# Reading a Nanobody Interface on a RimI-like Acetylase

Target, ribosomal protein S18 acetylase RimI-like enzyme from Runella: MAHFRIATTNDIETIAHLHAASWKTTYRGMLSDDYLDNHVTADRIKVWTERIEQPAENQRIILCVDDQERAMGFVCAYGSSTDPFGTFIDNLHAAPELKGRGVGRKLMRKVYEWSLEVYHQPKLYLKVLEDNLPARGFYEKVGGTNQATLTEVMPGGSTVKACRFVWDTFEF

Starting nanobody, the binder, numbered sequentially along its chain: QVQLVESGGGLVQPGGRLRLSCAASGFLFSNRNLQWYRQSPGTERELVAAIGHIGGKTDYGDSVKGRFTISRDNAKTTVYLEMNSLKPEDTATYYCSANPTFKAYWGRGTQVTVSS

A model of the two together, with the target as the first chain:
Amino acid sequence: MAHFRIATTNDIETIAHLHAASWKTTYRGMLSDDYLDNHVTADRIKVWTERIEQPAENQRIILCVDDQERAMGFVCAYGSSTDPFGTFIDNLHAAPELKGRGVGRKLMRKVYEWSLEVYHQPKLYLKVLEDNLPARGFYEKVGGTNQATLTEVMPGGSTVKACRFVWDTFEF
Amino acid sequence: QVQLVESGGGLVQPGGRLRLSCAASGFLFSNRNLQWYRQSPGTERELVAAIGHIGGKTDYGDSVKGRFTISRDNAKTTVYLEMNSLKPEDTATYYCSANPTFKAYWGRGTQVTVSS
């Protein structure tokens, strides 16, 4: 049974390792092999340490866990009442062995509920690499609209094309 | 609080040089990719240059390759853009940016005007 809770400092390594593992497989061919093979894990530990220990005021990190507190996925979002595209989802990841269990949709619903409650903001958006076809397919299935293609800078200095997906509401 | 403050813009003749600086505070600078973007009125922001936080890998927009150089000084928490052989089409507001993924922090910009 899935449980949702706000991440704490005890979750830093869990989140960082989940994020790094996801990138090593999903972003192969999009980010450099050197970054993915030699740097991504340490880099993600540093990033998640900073985010969790020194959170922005509008930041929310939600962890999805099973009955044994094993991590199933996480989401990091930044709420806004004024952003023209709404509340921003910076990261949404599920454990590879748990794909297809609706963890991603449930995490997005939790962000949506928080965004409505705290920011009175029904709109959500995120960015997904153009070449990440499985993730784009998922976002389309949950009602997202591919609004624009953007040039983005990824860790290691590489540039990529990313799609901005937008929701006017999230009812899934 | 995060701050990014650009400086070094100004009016310069075609073929001239400028060095832009962006002083950063309020975040762990060494953990961030750093970028310069530019925007002319009526256009979208375009990537000018990027520098990675691991290994210092750089990337450049096609229109500035060979003319611009991005660098960073982690001890001074500053990113630089050396701009050589400036052209009128380089006229824009230049913004520095920092991000660990897609979440970006932006400065207020510095104006560069290239005209005779």

Every structure, contact and ranking described here is computed by a model; none has been measured in an experiment.

## CDR1, with its partners in CDR2 and CDR3

What happens to the starting design when step 1 makes two edits together, N31R in CDR1 and D59H in CDR2?

Result: The pair ranks lower than the starting design, which stays the running best. Neither version has a pose the model trusts, so no contacts can be compared. Both edits shift the binder's charge in the positive direction, but nothing here shows whether that matters.

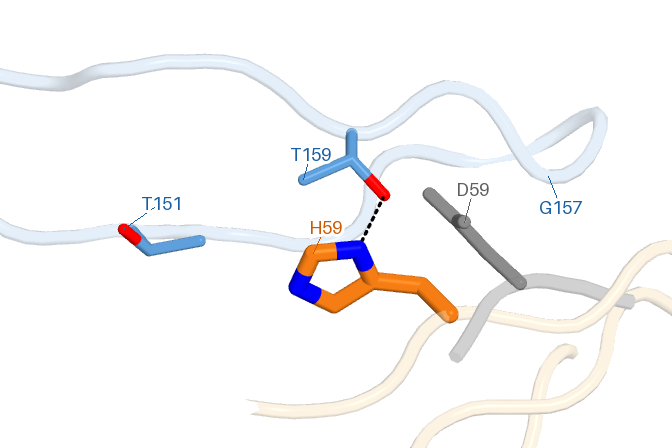
Close-up of D59H, with the old side chain in gray, the new one in orange and the target's T151, G157 and T159 in blue. Here and below, any dashes link polar atoms that lie close in one sampled model; the text goes by what most predictions agree on, which may be fewer bonds.

Can two nonpolar swaps, L28I in CDR1 and F102L in CDR3, change how the starting design ranks in step 2?

Result: Together they rank higher, and both are carried forward. The interface can now be read: I28 packs against the target's E50, and its backbone hydrogen-bonds to that residue, while L102 packs on the target's K127, E152 and M154. Leucine may fit this strand surface better than the bulkier, aromatic phenylalanine, though the two edits are not separated.

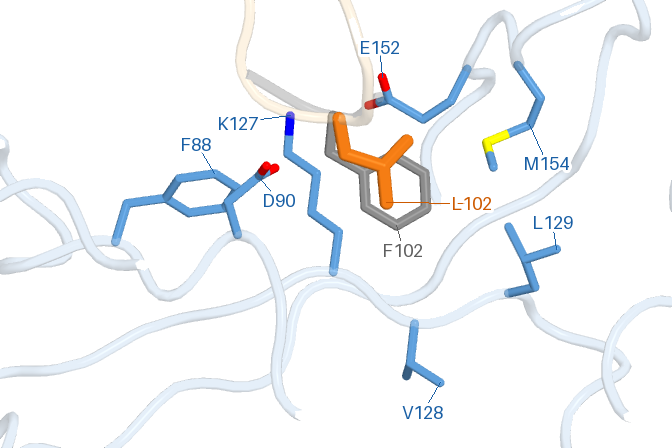
Close-up of F102L beside the target's strand residues, including K127, E152 and M154.

What if step 3 replaces a charged CDR1 residue with a rigid one, R32P?

Result: This edit ranks lower than the running best and is dropped. In the running best, R32 forms a salt bridge with the target's E50, a helix residue. The proline version has no reliable pose, and a likely reason for the drop is that proline carries no charge to pair with E50.

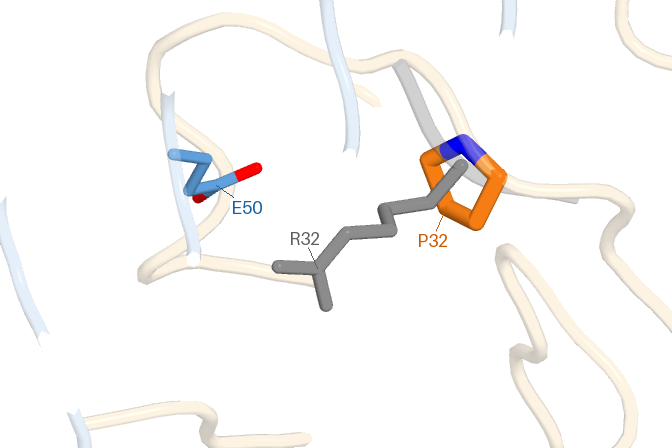
Close-up of R32P next to the target's E50.

And if the same position keeps its positive charge but changes shape, as in step 4's R32K?

Result: R32K ranks higher and joins the running best. K32 keeps the salt bridge with the target's E50, and elsewhere the binder's K57 now packs on the target's G157. Retaining the charge plausibly matters, but the contacts do not say why lysine should outdo arginine.

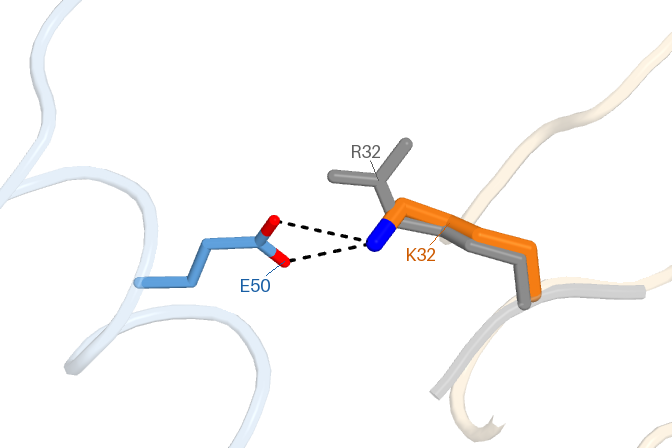
Close-up of R32K next to the target's E50.

## CDR3, with its partners in CDR1 and CDR2

How does the running best respond in step 5 to P100V, near the tip of CDR3?

Result: It ranks higher, so V100 is kept. Both residues pack on the target's V47, but the backbone hydrogen bond from P100 to the target's R44 is gone. The neighboring T101 rearranges: it gives up hydrogen bonds to the target's R51 and D90, gains one to R44 and packs on D90. Valine may suit V47 because it stays nonpolar without proline's rigid ring.

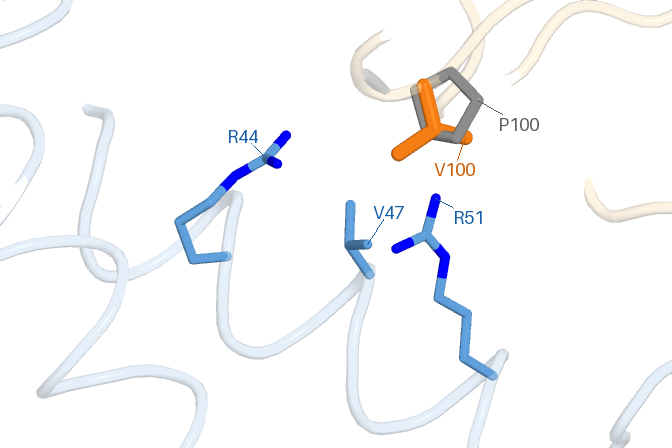
Close-up of P100V near the target's R44, V47 and R51.

What do I54G in CDR2 and V100L in CDR3 do when step 6 combines them?

Result: The combination ranks far lower, and the running best stands. There, I54 packs on the target's Y35, H39 and D43, and V100 packs on V47; with both edits, the model settles on no dependable pose. Glycine has no side chain to fill I54's place, which may account for part of the loss, but V100L is not tested alone.

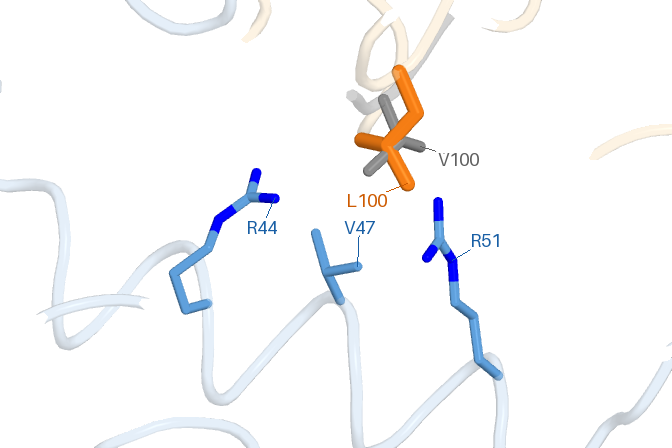
Close-up of V100L near the target's R44, V47 and R51.

Does the interface tolerate N31K in CDR1 alongside L102M in CDR3, the pair in step 7?

Result: This pair ranks far lower and is not kept. Before the edits, N31 hydrogen-bonds to the target's E50, while L102 packs on K127, E152 and M154 and its backbone hydrogen-bonds to D90. None of this can be confirmed afterward. Methionine's longer, more flexible chain may fit less well than leucine, but either edit could be responsible.

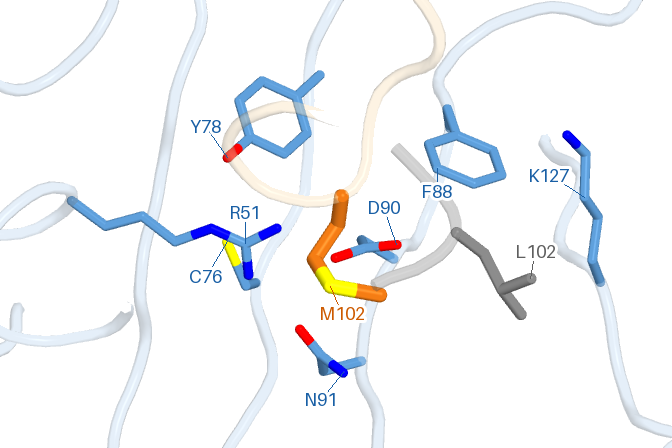
Close-up of L102M, laid onto the earlier design's pose, with target residues including F88, D90 and K127.

What about N33I in CDR1 with L102P in CDR3, in step 8?

Result: Again the ranking is far lower, and both edits are discarded. N33's side chain hydrogen-bonds to the backbone of the target's M154 in the running best, and L102 has the packing and backbone bond just described. The variant's pose is too uncertain to read. Isoleucine cannot replace a side-chain hydrogen bond, a plausible cost that remains tangled with the change at 102.

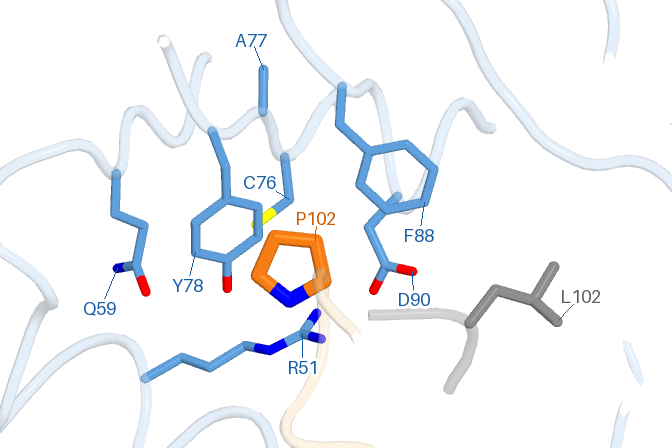
Close-up of L102P, laid onto the earlier design's pose, with target residues including Y78, F88 and D90.

How much can depend on a single methyl group, as step 9 asks with T101S in CDR3?

Result: Alone, this small edit ranks far lower, so threonine stays. T101 packs on the target's W23 and D90 and hydrogen-bonds to R44. Serine keeps the hydroxyl but lacks the methyl, so lost packing is a reasonable inference, although the serine version has no trustworthy pose to confirm it.

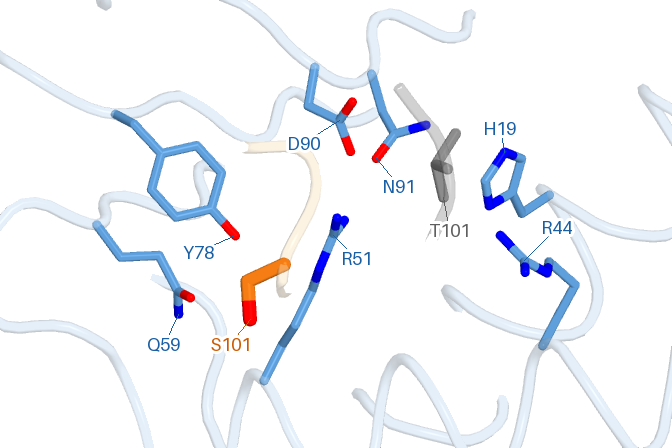
Close-up of T101S, laid onto the earlier design's pose, with target residues including H19, R44 and D90.

## CDR2 and CDR3 side by side

Can step 10 reshape the nonpolar contact in CDR2 with I54L while making CDR3 more aromatic with K103F?

Result: The two together rank far lower than the running best, which is unchanged. I54 packs on the target's Y35, H39 and D43; K103 packs on Y78, F88 and D90, with a backbone hydrogen bond to D90. The new pose is unreliable. Phenylalanine loses the positive charge that lysine holds near acidic D90, a possible but unisolated cause.

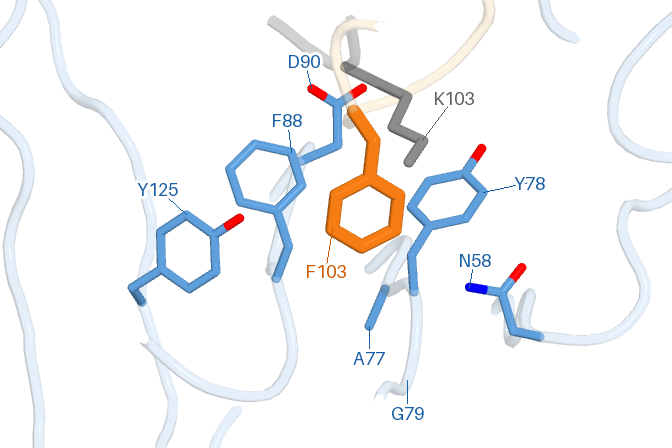
Close-up of K103F, laid onto the earlier design's pose, with target residues including Y78, F88 and D90.

What if two CDR3 side chains are removed at once, N99G and L102G, in step 11?

Result: The design ranks far lower, and neither glycine is kept. In the running best, N99's side chain hydrogen-bonds to the backbone of the target's V153, and L102 packs on K127, E152 and M154. Glycine can supply neither side-chain contact, which probably contributes, though the model offers no firm pose and the two losses cannot be weighed separately.

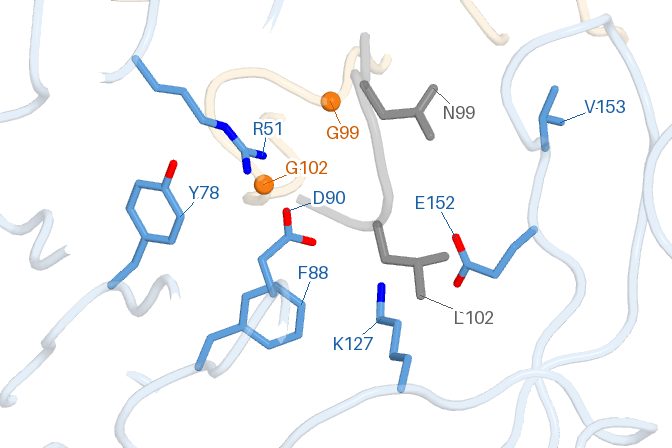
Close-up of L102G and N99G, laid onto the earlier design's pose, with target residues including K127, E152 and V153.

Is there room for larger side chains in step 12, with Q35R at the end of CDR1 and H53W in CDR2?

Result: This pair ranks far lower and is set aside. Q35 packs on the target's V153, while H53 hydrogen-bonds to D43 and packs on D43 and P155. Those contacts have no confident counterpart in the variant. Placing arginine's charge against nonpolar V153 may be unfavorable, but H53W could equally be the source.

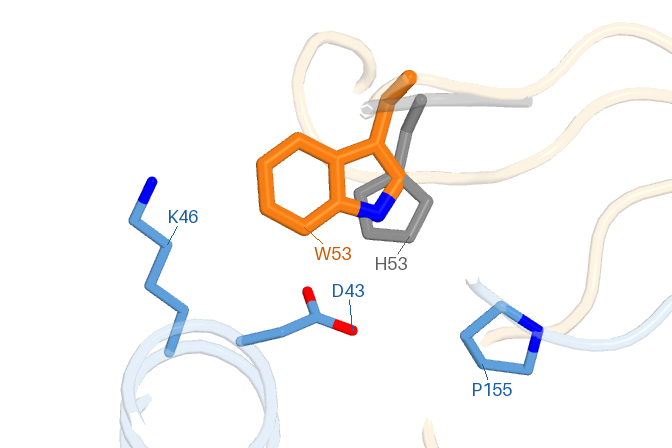
Close-up of H53W, laid onto the earlier design's pose, near the target's D43, K46 and P155.

What does a small polar residue do at position 102, tested alone as L102S in step 13?

Result: It ranks far lower, and L102 remains. The leucine packs on the target's K127, E152 and M154, with its backbone hydrogen-bonded to D90. Serine is smaller and more polar, so it probably cannot replace that packing; the model finds no convincing pose for it.

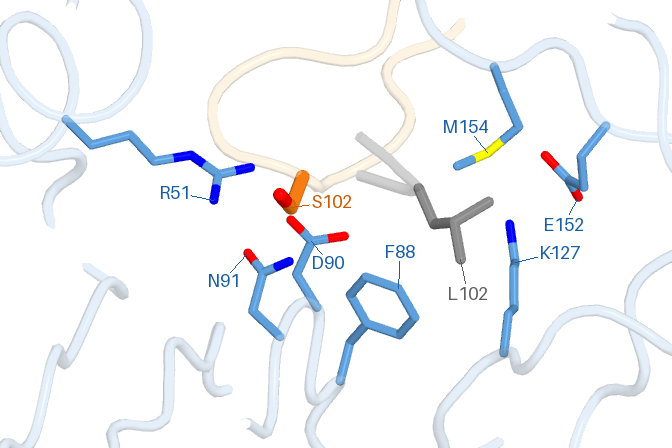
Close-up of L102S, laid onto the earlier design's pose, with target residues including D90, K127 and M154.

And what follows from trimming one carbon from CDR2, the I54V edit of step 14?

Result: The ranking is far lower, so isoleucine stays. Here the pose is readable, and V54 packs on the same target residues as I54: Y35, H39 and D43. The contact list therefore does not explain the size of the drop. Valine's smaller side chain may simply fill the space less fully.

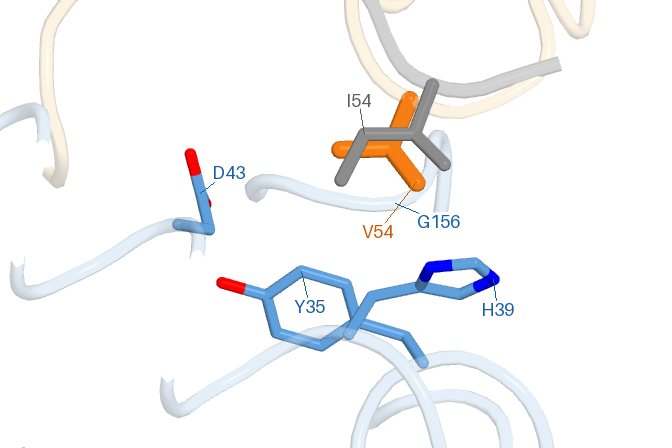
Close-up of I54V near the target's Y35, H39, D43 and G156.

## All three loops around the helix and strands

How does the running best take two polar edits facing the target's strands, N33D in CDR1 and A50N in CDR2, in step 15?

Result: Together they rank far lower and are rejected. N33's side chain hydrogen-bonds to the backbone of the target's M154, and A50 packs on V153; neither contact is seen with confidence afterward. Asparagine is larger and more polar than alanine, perhaps a poor match for V153, but N33D also changes the charge.

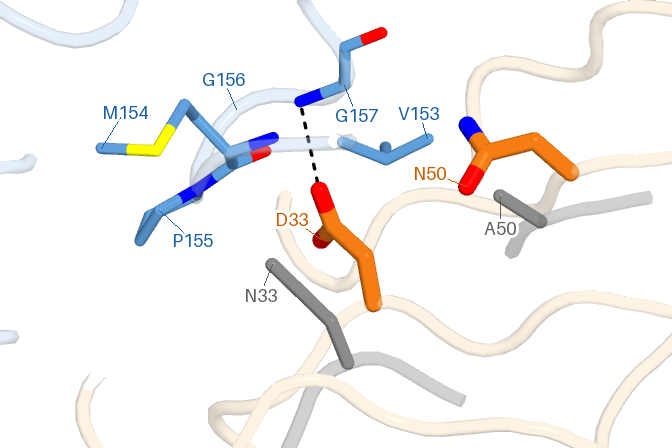
Close-up of N33D and A50N near the target's V153, M154 and P155.

What happens in step 16 when I28T in CDR1 is paired with V100P, which restores the starting residue in CDR3?

Result: The pair ranks far lower, leaving the running best in place. T28 keeps its backbone hydrogen bond to the target's E50 but loses the packing there, as expected for a smaller, more polar side chain. P100 still packs on V47 and regains a backbone bond to R44. T101 trades its R44 bond and D90 packing for hydrogen bonds to R51 and D90, and N31 loses its bond to E50. No single change can be blamed.

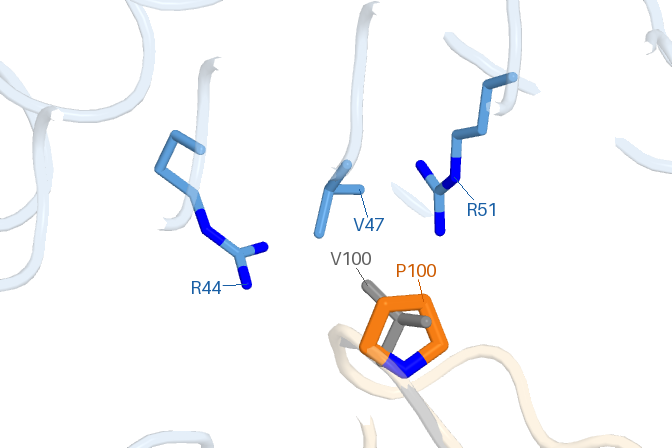
Close-up of V100P near the target's R44, V47 and R51.

Could a long, charged side chain serve at position 101, as step 17 tries with T101R?

Result: On its own, T101R ranks far lower and is not carried forward. The running best's T101 packs on the target's W23 and D90 and hydrogen-bonds to R44. Arginine is much larger and shares R44's positive charge, so it may fit poorly, though no pose is secure enough to show how.

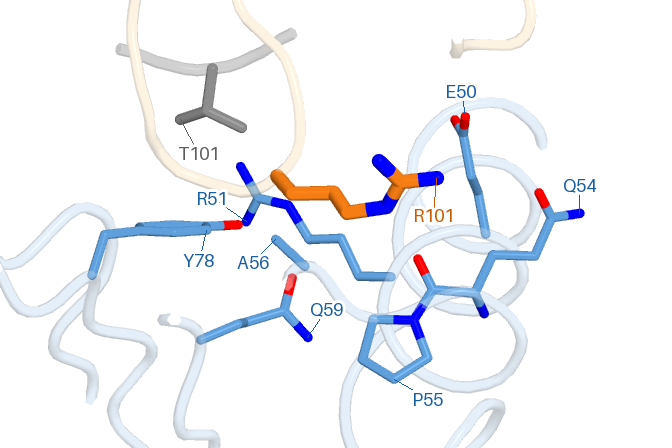
Close-up of T101R, laid onto the earlier design's pose, with target residues including E50, R51 and Y78.

What do two CDR1 edits, F27V and N31Q, do together in step 18?

Result: They rank higher, and both enter the running best. Residue 27 makes only marginal contact with the target's E50 before and after. Q31 exchanges N31's hydrogen bond to E50 for packing on K46, and T101 gains hydrogen bonds to R51 and D90. Against that, N33 loses its bond to M154's backbone, H53 its packing on D43, and D59 its hydrogen bond to T159. This mixed balance does not explain the gain.

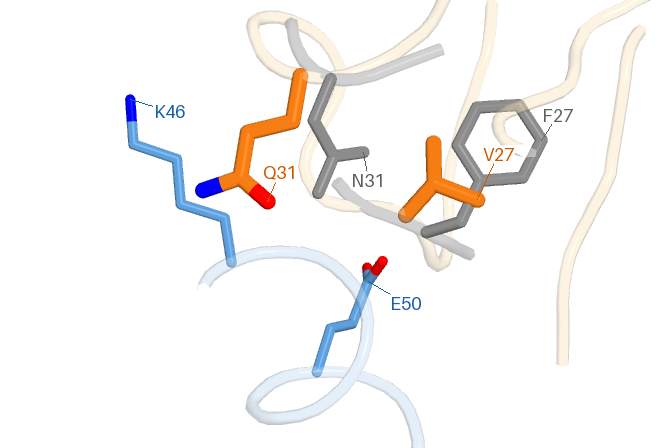
Close-up of N31Q and F27V near the target's K46 and E50.

The last running best is the overall best. It carries F27V, L28I, N31Q, R32K, P100V and F102L, and ranks far higher than the starting design, with moderate confidence in its predicted interface: QVQLVESGGGLVQPGGRLRLSCAASGVIFSQKNLQWYRQSPGTERELVAAIGHIGGKTDYGDSVKGRFTISRDNAKTTVYLEMNSLKPEDTATYYCSANVTLKAYWGRGTQVTVSS

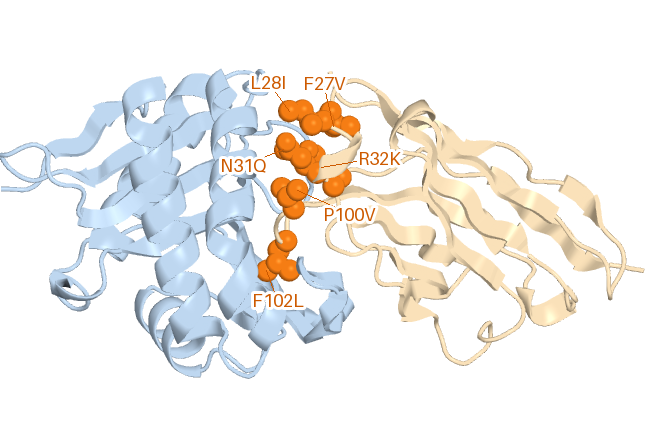
The whole final complex, with the target in pale blue, the binder in pale orange and the side chains that differ from the start as orange spheres.

## What this target wants from a binder

The predictions favor a positive residue at binder position 32, facing the target's acidic E50: lysine ranks above arginine, and proline below it. At 54, isoleucine is favored against Y35, H39 and D43; valine alone is far worse, while leucine and glycine fail only in combinations.

In CDR3, threonine is favored at 101, where both serine and arginine fail alone. Leucine is favored at 102 against K127, L129, E152 and M154; serine fails alone, and methionine, proline and glycine fail alongside other edits. Valine beats proline at 100, beside V47.

Other lessons are less certain because edits came together. Isoleucine at 28 and glutamine at 31 appear in successful pairs, while arginine and lysine at 31 appear in unsuccessful ones. It seems prudent to keep Q35 and A50 near V153, H53 near D43, N99 at V153's backbone, and K103 near D90. Above all, the predictions advise against shrinking or adding polarity at 54 and 102, or changing the size of the side chain at 101.